The binder covers a mostly helix-and-loop surface on an ATP-grasp domain-containing protein from Serratia, where aromatic side chains lie among charged and polar ones. All structures and effects described here are computed predictions, not measurements, and real binding may differ.

Target sequence: MNEKLGIPLKVWNGIEFGSYIEIAQEVQSKSDDTKRWIALYALQKMTEEMKNSVHSYDFIKKSKDFMYCVVDFEIPIRIIEFNDGFDVGDAVNLKYFTADTEDELVSIFKKEGINPELFVPPWRCDYPT

Starting antibody Fv: VH: QVQLQESGPGLVKPSETLSLTCTVSGFSVRGKRLHWVRQAPGKGLEWLGVILGEGFRRYNTPFTSRLTISVDTSKNQFSLKLSSVTAADTAVYYCAREKHFAIAHWGQGTLVTVSS VL: EIVLTQSPDFQSVTPKEKVTITCRASQSVWGSLHWYQQKPDQSPKLLIKHIEDSASGIPSRFSGSGSGTDFTLTINSLEAEDAATYYCQQHLNYPQTFGQGTKLEIK

Modelled complex:
């Protein structure tokens, strides 16, 4: 565990070494017809190449000067079931939070009821990209 | 459903420019990591390059002076141009999409023959 | 540039056997190593991602393992349709590179 953040150390180390852009978890959706994800982007740890690949998302553009961005969104199951091509651009009910410090991240996790122990690399929860 | 389809001339003369287009359906090319990979007959896979998001590009070392990868979001396409071709550029050319740093979706490939 | 060396280049195999294919990297690739299957006259297909994680729809007889510079793809009970060429690929550094391939044929 990363003791301060509560994120599994192996998962957090992948962010630190630049093995992936974001970590995520699928969480219970409040609707039977959507799936829901929570993701954490470590914006200042991204390479220039990684930043360029995600800069088109509105929540990334508005967050780019911060250290971290947490996003919570849903995708309609109809879109998911049709093909494997869906991404965050298909999201509904998207909200995001920014942070500059790990203490601010912990506060977001607590306020939003996010369990940091459940974060995984994005391919292990089929995170839409 | 996700689909990538390569198109372009199957025959190109030496010294000319090889030009291919990948037409995409099932996802938007905007902001995606999009690759070109080729395979000479009877040989292994050779990574050519990638376009990252909005025009950030990386090419394999032997191709840096000859290769251009571009994206056209209005047509949902991305393309490859390889200048000054020789017989050594004869290959099946694949377009592909990366997800989570692995190349998850591949086109069916198109054979390009470079011959006088 | 990171060189990936596969072993063997070619193997003639019998159905139901356990088959292992190795990939050795010239330097550590951390977790950025993937395996692809290419059947004759077909496009490559992602088989195993990030050392050990199966892609969607891949039979459970395929597994990946390894760390650092030494990686293995295992087919636990070979089936006839597994006759193909297998490639490892690293995505850590540019240029991205593939191994030279391992061709499996059925006896």
């Amino acid at each position: 565990m990363n003791e301060k953040l509560g994120i599994p150390l192996k998962v957090w180390n992948g962010i630190e070494f630049g093995s992936y852009i974001e970590i995520a978890q699928e969480v219970q959706s409040k609707s039977d017809d959507t799936k829901r994800w929570i993701a954490l982007y470590a914006l200042q740890k991204m390479t220039e190449e990684m930043k360029n690949s995600v800069h088109s998302y509105d929540f990334i553009k508005k967050s780019k000067d911060f250290m971290y961005c947490v996003v919570d969104f849903e995708i309609p199951i109809r879109i998911i079931e049709f093909n494997d091509g869906f991404d965050v651009g298909d999201a509904v009910n998207l909200k995001y939070f920014t942070a500059d410090t790990e203490d601010e991240l912990v506060s977001i996790f607590k306020k939003e009821g996010i369990n940091p122990e459940l974060f995984v690399p994005p391919w292990r929860c089929d995170y839409p990209t | 459903q996700v689909q990538l389809q390569e198109s372009g001339p199957g025959l190109v003369k030496p010294s000319e420019t090889l030009s291919l287009t990948c037409t995409v359906s099932g996802f938007s090319v905007r902001g995606k990591r999009l690759h070109w990979v080729r395979q000479a007959p009877g040989k292994g896979l050779e990574w050519l390059g990638v376009i990252l998001g909005e025009g950030f590009r990386r090419y394999n070392t032997p191709f840096t002076s000859r290769l251009t990868i571009s994206v056209d979001t209005s047509k949902n396409q991305f393309s490859l141009k390889l200048s000054s071709v020789t017989a050594a550029d004869t290959a099946v050319y694949y377009c592909a999409r990366e997800k989570h740093f692995a190349i998850a979706h591949w086109g069916q490939g198109t054979l390009v023959t470079v011959s006088s | 540039e990171i060189v990936l060396t596969q072993s063997p280049d070619f193997q003639s195999v019998t159905p139901k056997e356990k088959v292992t294919i190795t990939c050795r990297a010239s330097q550590s690739v951390w977790g950025s190593l993937h395996w692809y299957q290419q059947k004759p006259d077909q496009s490559p297909k992602l088989l195993i991602k990030h050392i050990e994680d199966s892609a969607s729809g891949i039979p459970s007889r395929f597994s990946g393992s390894g760390s650092g510079t030494d990686f293995t793809l295992t087919i636990n009970s070979l089936e006839a349709e597994d006759a193909a060429t297998y490639y490892c690929q690293q995505h850590l550094n540019y240029p991205q590179t593939f191994g030279q391939g391992t061709k499996l044929e059925i006896k």

Binder residues are marked heavy or light, and all others belong to the target. Numbering runs sequentially along each chain. Each design is compared with the parent sequence, the best one up to that point.

## Design 1: light 31

With light glycine 31 mutated to isoleucine, predicted engagement with the target intensifies. This CDR-L1 glycine has no consistent contact, whereas isoleucine rests against Ser19, Tyr20 and Trp123, plausibly burying exposed aromatic surface. Next door, light Ser32 gains a hydrogen bond to Ser19. The mutation is carried forward.

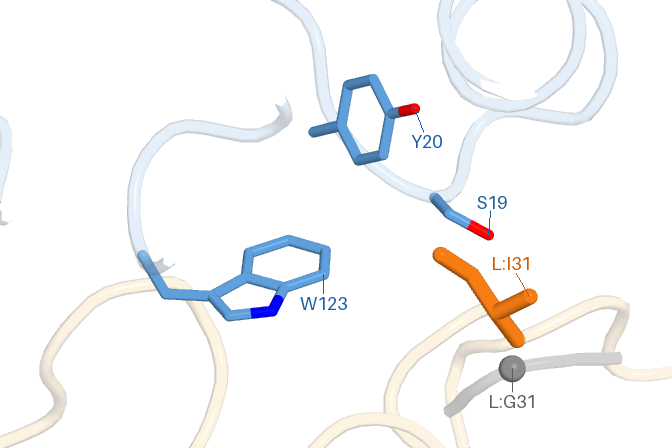
Light glycine 31 to isoleucine beside Ser19, Tyr20 and Trp123, with the old residue gray, the new orange and the target blue. The close-ups each come from a single predicted structure, whose polar contacts are dashed; the text follows the consensus of the predictions, so the two can differ.

## Design 2: heavy 100, light 32 and 92

With heavy histidine 100 to asparagine, light serine 32 to leucine and light leucine 92 to asparagine, the binder's predicted hold is far weaker. In the parent sequence, heavy His100 lies against Pro122, Trp123, Asp126, Tyr127 and Thr129, light Ser32 bonds to Ser19, and light Leu92 touches Gly18. The variant cannot be placed reliably, and this design alone cannot separate the causes.

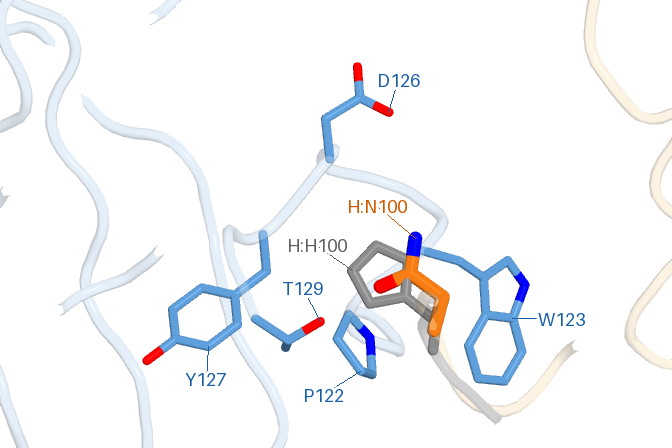
Heavy histidine 100 to asparagine, overlaid on the parent pose near Pro122, Trp123 and Tyr127.

## Design 3: light 92

Mutating light leucine 92 to isoleucine is expected to leave binding about as tight. Both isomers meet Gly18 from CDR-L3, so their branching seems to matter little. The parent sequence stays.

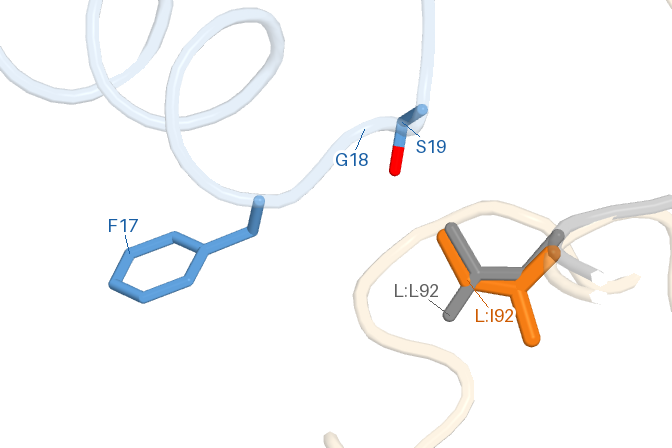
Light leucine 92 to isoleucine beside Phe17, Gly18 and Ser19.

## Design 4: heavy 30 and 101, light 92

After heavy arginine 30 to tyrosine, heavy phenylalanine 101 to leucine and light leucine 92 to tryptophan, predicted affinity decreases. Heavy Tyr30 keeps His55 and adds Ser56, heavy Leu101 still meets Tyr20, and light Trp92 trades Gly18 for Phe17 and Ser19. Light Ser32 and light His91 lose their hydrogen bonds to Ser19. That loss, or the missing ring beside Tyr20, may outweigh the added packing.

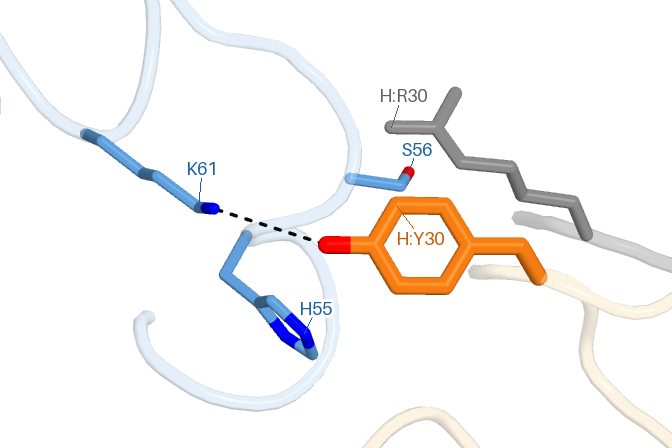
Heavy arginine 30 to tyrosine near His55, Ser56 and Lys61.

## Design 5: light 50

With light histidine 50 mutated to isoleucine, engagement is predicted to fade sharply. The CDR-L2 histidine lies against Trp123, while the variant has no dependable binding arrangement. A branched aliphatic group may be a poor substitute for a flat, polar ring beside the indole.

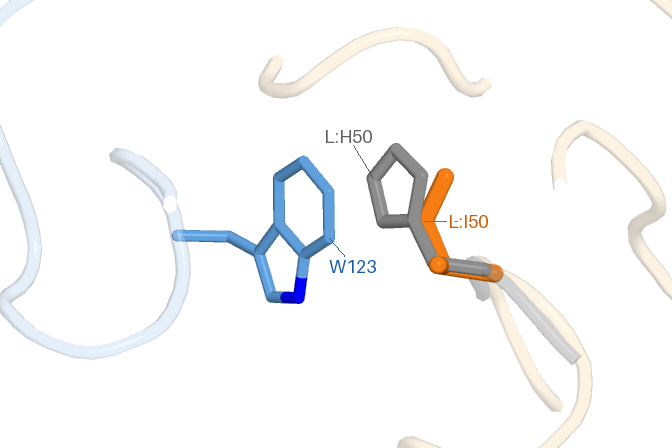
Light histidine 50 to isoleucine beside Trp123.

## Design 6: heavy 32, 53 and 55

With heavy lysine 32 to histidine, heavy glycine 53 to asparagine and heavy glycine 55 to arginine, the modelled hold is much weaker. The lysine touches Thr129 and forms a salt bridge with Asp87, and both CDR-H2 glycines skim Ser53. The new contacts are uncertain, but lost charge pairing or a crowded loop could contribute.

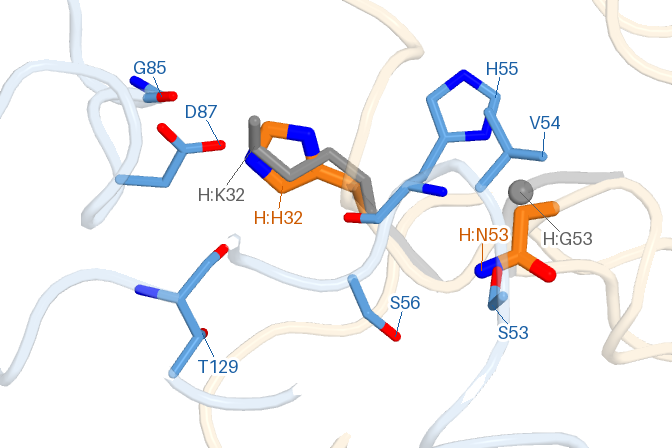
Heavy lysine 32 to histidine and heavy glycine 53 to asparagine, overlaid on the parent pose near Ser53, His55 and Asp87.

## Design 7: heavy 58

Mutating heavy arginine 58 to lysine is expected to leave the target bound about as tightly. The CDR-H2 salt bridge to Glu49 dwindles to a glancing contact, while heavy Phe56 gains a backbone hydrogen bond to Ser53. The bridge may be dispensable, or its loss offset. The parent sequence keeps arginine.

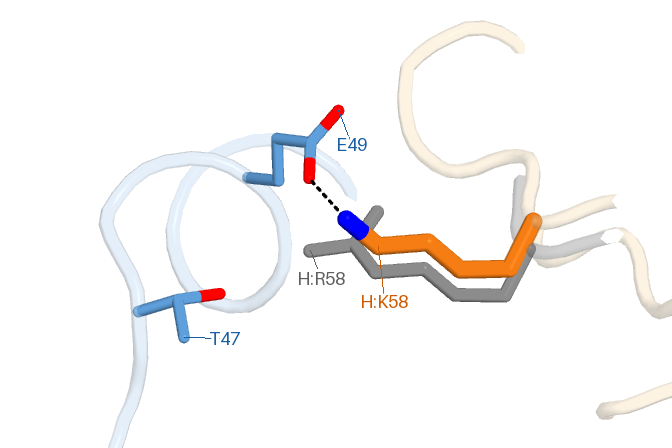
Heavy arginine 58 to lysine near Thr47 and Glu49.

## Design 8: heavy 32 and 54, light 30

As a result of heavy lysine 32 to arginine, heavy glutamate 54 to serine and light tryptophan 30 to leucine, expected affinity drops steeply. Beforehand, the lysine pairs with Asp87, the glutamate grazes Ser53 and His55, and the tryptophan covers Asn13, Gly14 and Phe17. Arginine preserves the charge, yet no trustworthy complex emerges, so contacts cannot explain the drop.

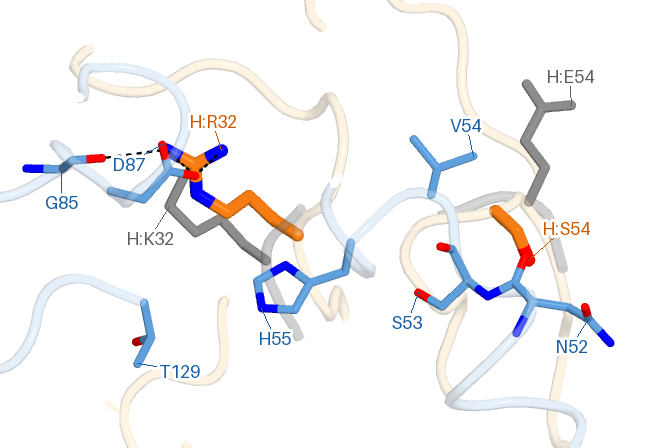
Heavy lysine 32 to arginine and heavy glutamate 54 to serine near Ser53, His55 and Asp87.

## Design 9: heavy 33 and 54, light 30

With heavy arginine 33 to phenylalanine, heavy glutamate 54 to leucine and light tryptophan 30 to glycine, modelled engagement intensifies. Where the charged residues hardly reach the target, heavy Phe33 now presses on Met50 and heavy Leu54 on His55. Light Gly30 gives up the tryptophan's packing and only brushes Phe17. The new nonpolar contacts may outweigh that loss, though no mutation is tested alone. All three enter the parent sequence.

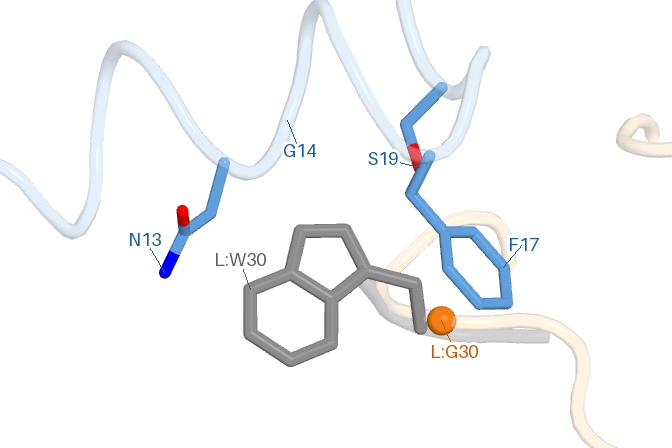
Light tryptophan 30 to glycine near Asn13, Gly14 and Phe17.

## Design 10: heavy 97

In the heavy arginine 97 to tyrosine variant, the predicted hold is far weaker. From CDR-H3, arginine forms a salt bridge with Asp84 and hydrogen bonds to the backbones of Asp84 and Thr129. Tyrosine makes no lasting contact, presumably because a neutral phenol cannot reproduce the guanidinium's charge and spread of donors.

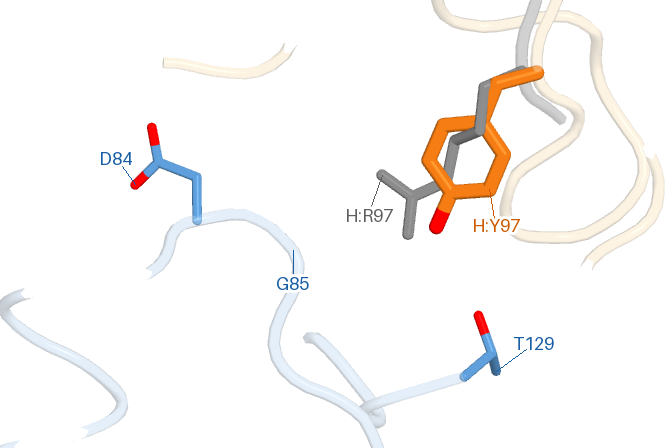
Heavy arginine 97 to tyrosine near Asp84, Gly85 and Thr129.

## Design 11: heavy 52, 99 and 101

Together, heavy leucine 52 to tyrosine, heavy lysine 99 to tyrosine and heavy phenylalanine 101 to arginine are expected to loosen binding. Heavy Tyr52 reaches beyond Ser53 to Met50 and Ser56. Heavy Tyr99 exchanges the Asp84 salt bridge for a hydrogen bond to the Tyr127 backbone, and heavy Arg101 leaves Tyr20 to pair with Glu22. The new contacts apparently do not repay those surrendered.

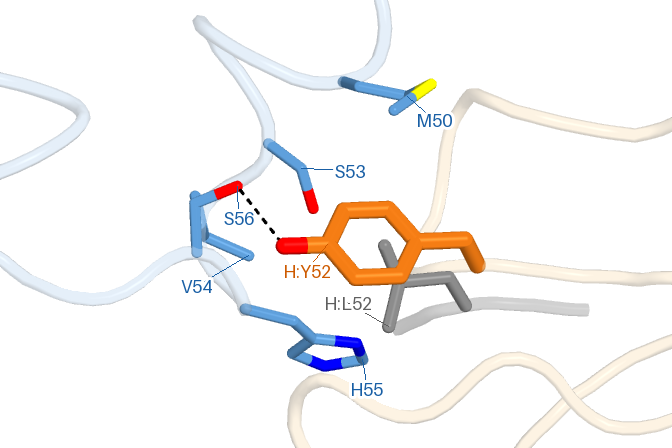
Heavy leucine 52 to tyrosine near Met50, Ser53 and Ser56.

## Design 12: heavy 100

As a result of heavy histidine 100 to asparagine alone, computed affinity decreases greatly. Asparagine retains Trp123 but loses Pro122, Asp126 and the hydrogen bond to the Tyr127 backbone. The imidazole seems to supply both reach and packing surface, which may also account for part of design 2's decline.

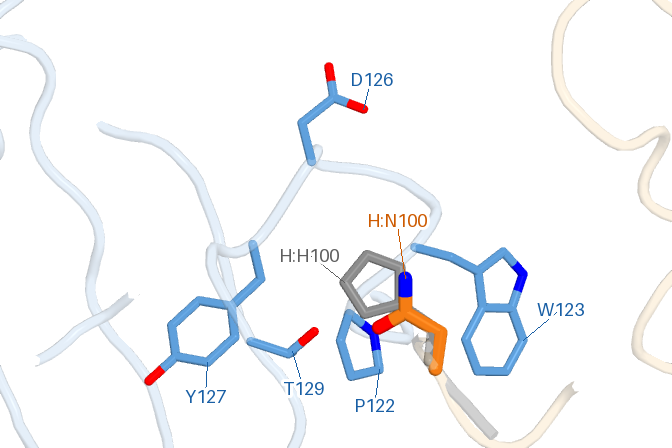
Heavy histidine 100 to asparagine among Pro122, Trp123, Asp126 and Tyr127.

## Design 13: heavy 55 and 101, light 53

With heavy glycine 55 to histidine, heavy phenylalanine 101 to lysine and light aspartate 53 to glutamine, predicted engagement fades severely. In the parent sequence, the glycine backbone bonds to Ser53, the phenylalanine meets Tyr20, and the aspartate bonds to Trp123 and pairs with Arg124. The variant's placement is unresolved, and disrupting any of these could be responsible.

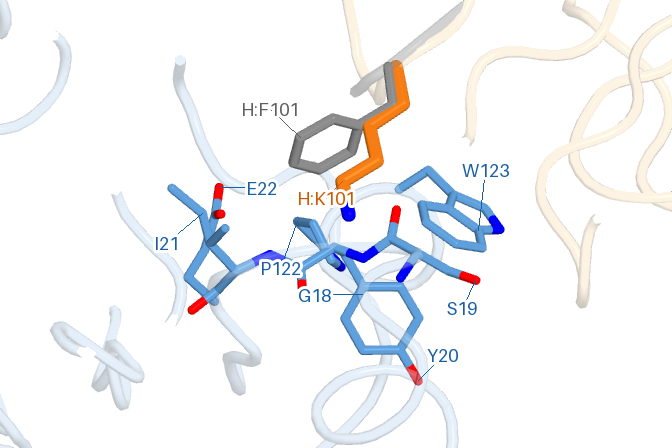
Heavy phenylalanine 101 to lysine, overlaid on the parent pose near Tyr20 and Glu22.

## Design 14: heavy 31 and 55, light 29

With heavy glycine 31 to leucine, heavy glycine 55 to isoleucine and light valine 29 to tyrosine, the expected hold is much weaker. Heavy Leu31 still only grazes Ser56, and light Tyr29 loses faint contacts with Phe17 and Ser19. Heavy Ile55 meets His55 but forfeits the backbone bond to Ser53. Heavy Phe33 and heavy Phe56 both leave Met50, suggesting that added bulk shifts the loops.

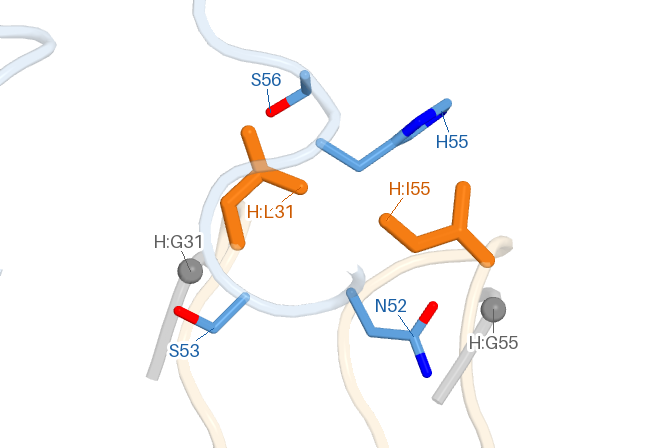
Heavy glycine 55 to isoleucine and heavy glycine 31 to leucine near Ser53, His55 and Ser56.

## Design 15: heavy 101

Mutating heavy phenylalanine 101 to tyrosine is predicted to tighten binding to the target. The ring stays against Tyr20, and the residue now also meets Glu22, hydrogen bonding to it and to the Ile21 backbone. Unlike the leucine, arginine and lysine tried here in combinations, tyrosine offers both an aromatic ring and a polar tip, which plausibly explains the gain. The mutation is kept.

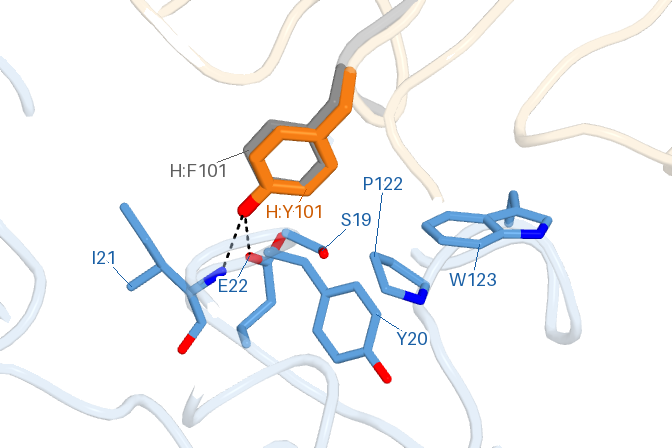
Heavy phenylalanine 101 to tyrosine beside Tyr20, Ile21 and Glu22.

## Design 16: heavy 55

After heavy glycine 55 to aspartate, predicted affinity roughly holds. Glycine now only skims Glu49 and Ser53, whereas aspartate settles against Ser53 without evident benefit. Glycine thus appears nonessential here, but the parent sequence stays.

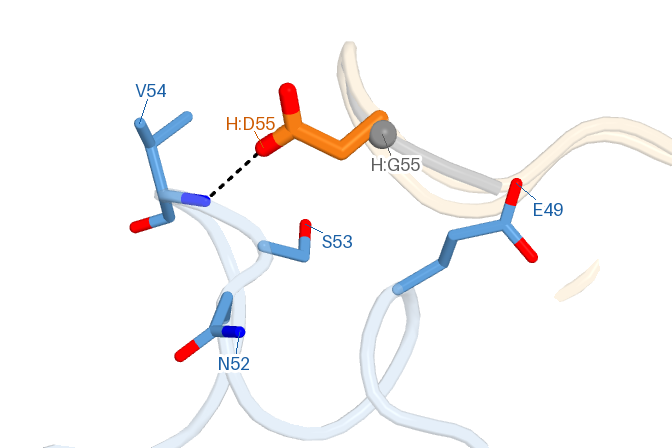
Heavy glycine 55 to aspartate near Glu49 and Ser53.

## What the target favors

Design 15 is the best overall, predicted to bind far better than the start and with a confidently modelled interface. It combines the mutations of designs 1, 9 and 15.

Final sequence: VH: QVQLQESGPGLVKPSETLSLTCTVSGFSVRGKFLHWVRQAPGKGLEWLGVILGLGFRRYNTPFTSRLTISVDTSKNQFSLKLSSVTAADTAVYYCAREKHYAIAHWGQGTLVTVSS VL: EIVLTQSPDFQSVTPKEKVTITCRASQSVGISLHWYQQKPDQSPKLLIKHIEDSASGIPSRFSGSGSGTDFTLTINSLEAEDAATYYCQQHLNYPQTFGQGTKLEIK

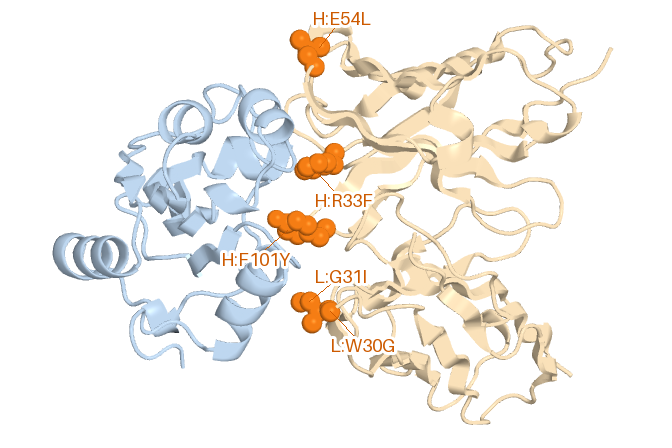
The final complex, with the target pale blue, the binder pale orange and side chains that differ from the start as orange spheres.

The predictions favor close packing around Tyr20 and Trp123: a branched hydrophobe at light 31, histidines at light 50 and heavy 100, and a tyrosine at heavy 101 that also reaches Glu22. Complementary charges flank this patch. Heavy Arg97 and heavy Lys99 pair with Asp84, while light Glu52 and light Asp53 pair with Arg124, although of these only heavy Arg97 is tested alone. Nonpolar residues at heavy 33 and 54 are favored as a set with glycine at light 30.

In these predictions, the clearest mutations to avoid are those that give up the contacts of light His50, heavy Arg97 or heavy His100. Combined mutations argue more tentatively against replacing heavy Lys32, placing a positive charge at heavy 101 or adding a bulky residue at heavy 55. Aspartate at heavy 55, lysine at heavy 58 and isoleucine at light 92 are predicted to be tolerated without clear gain.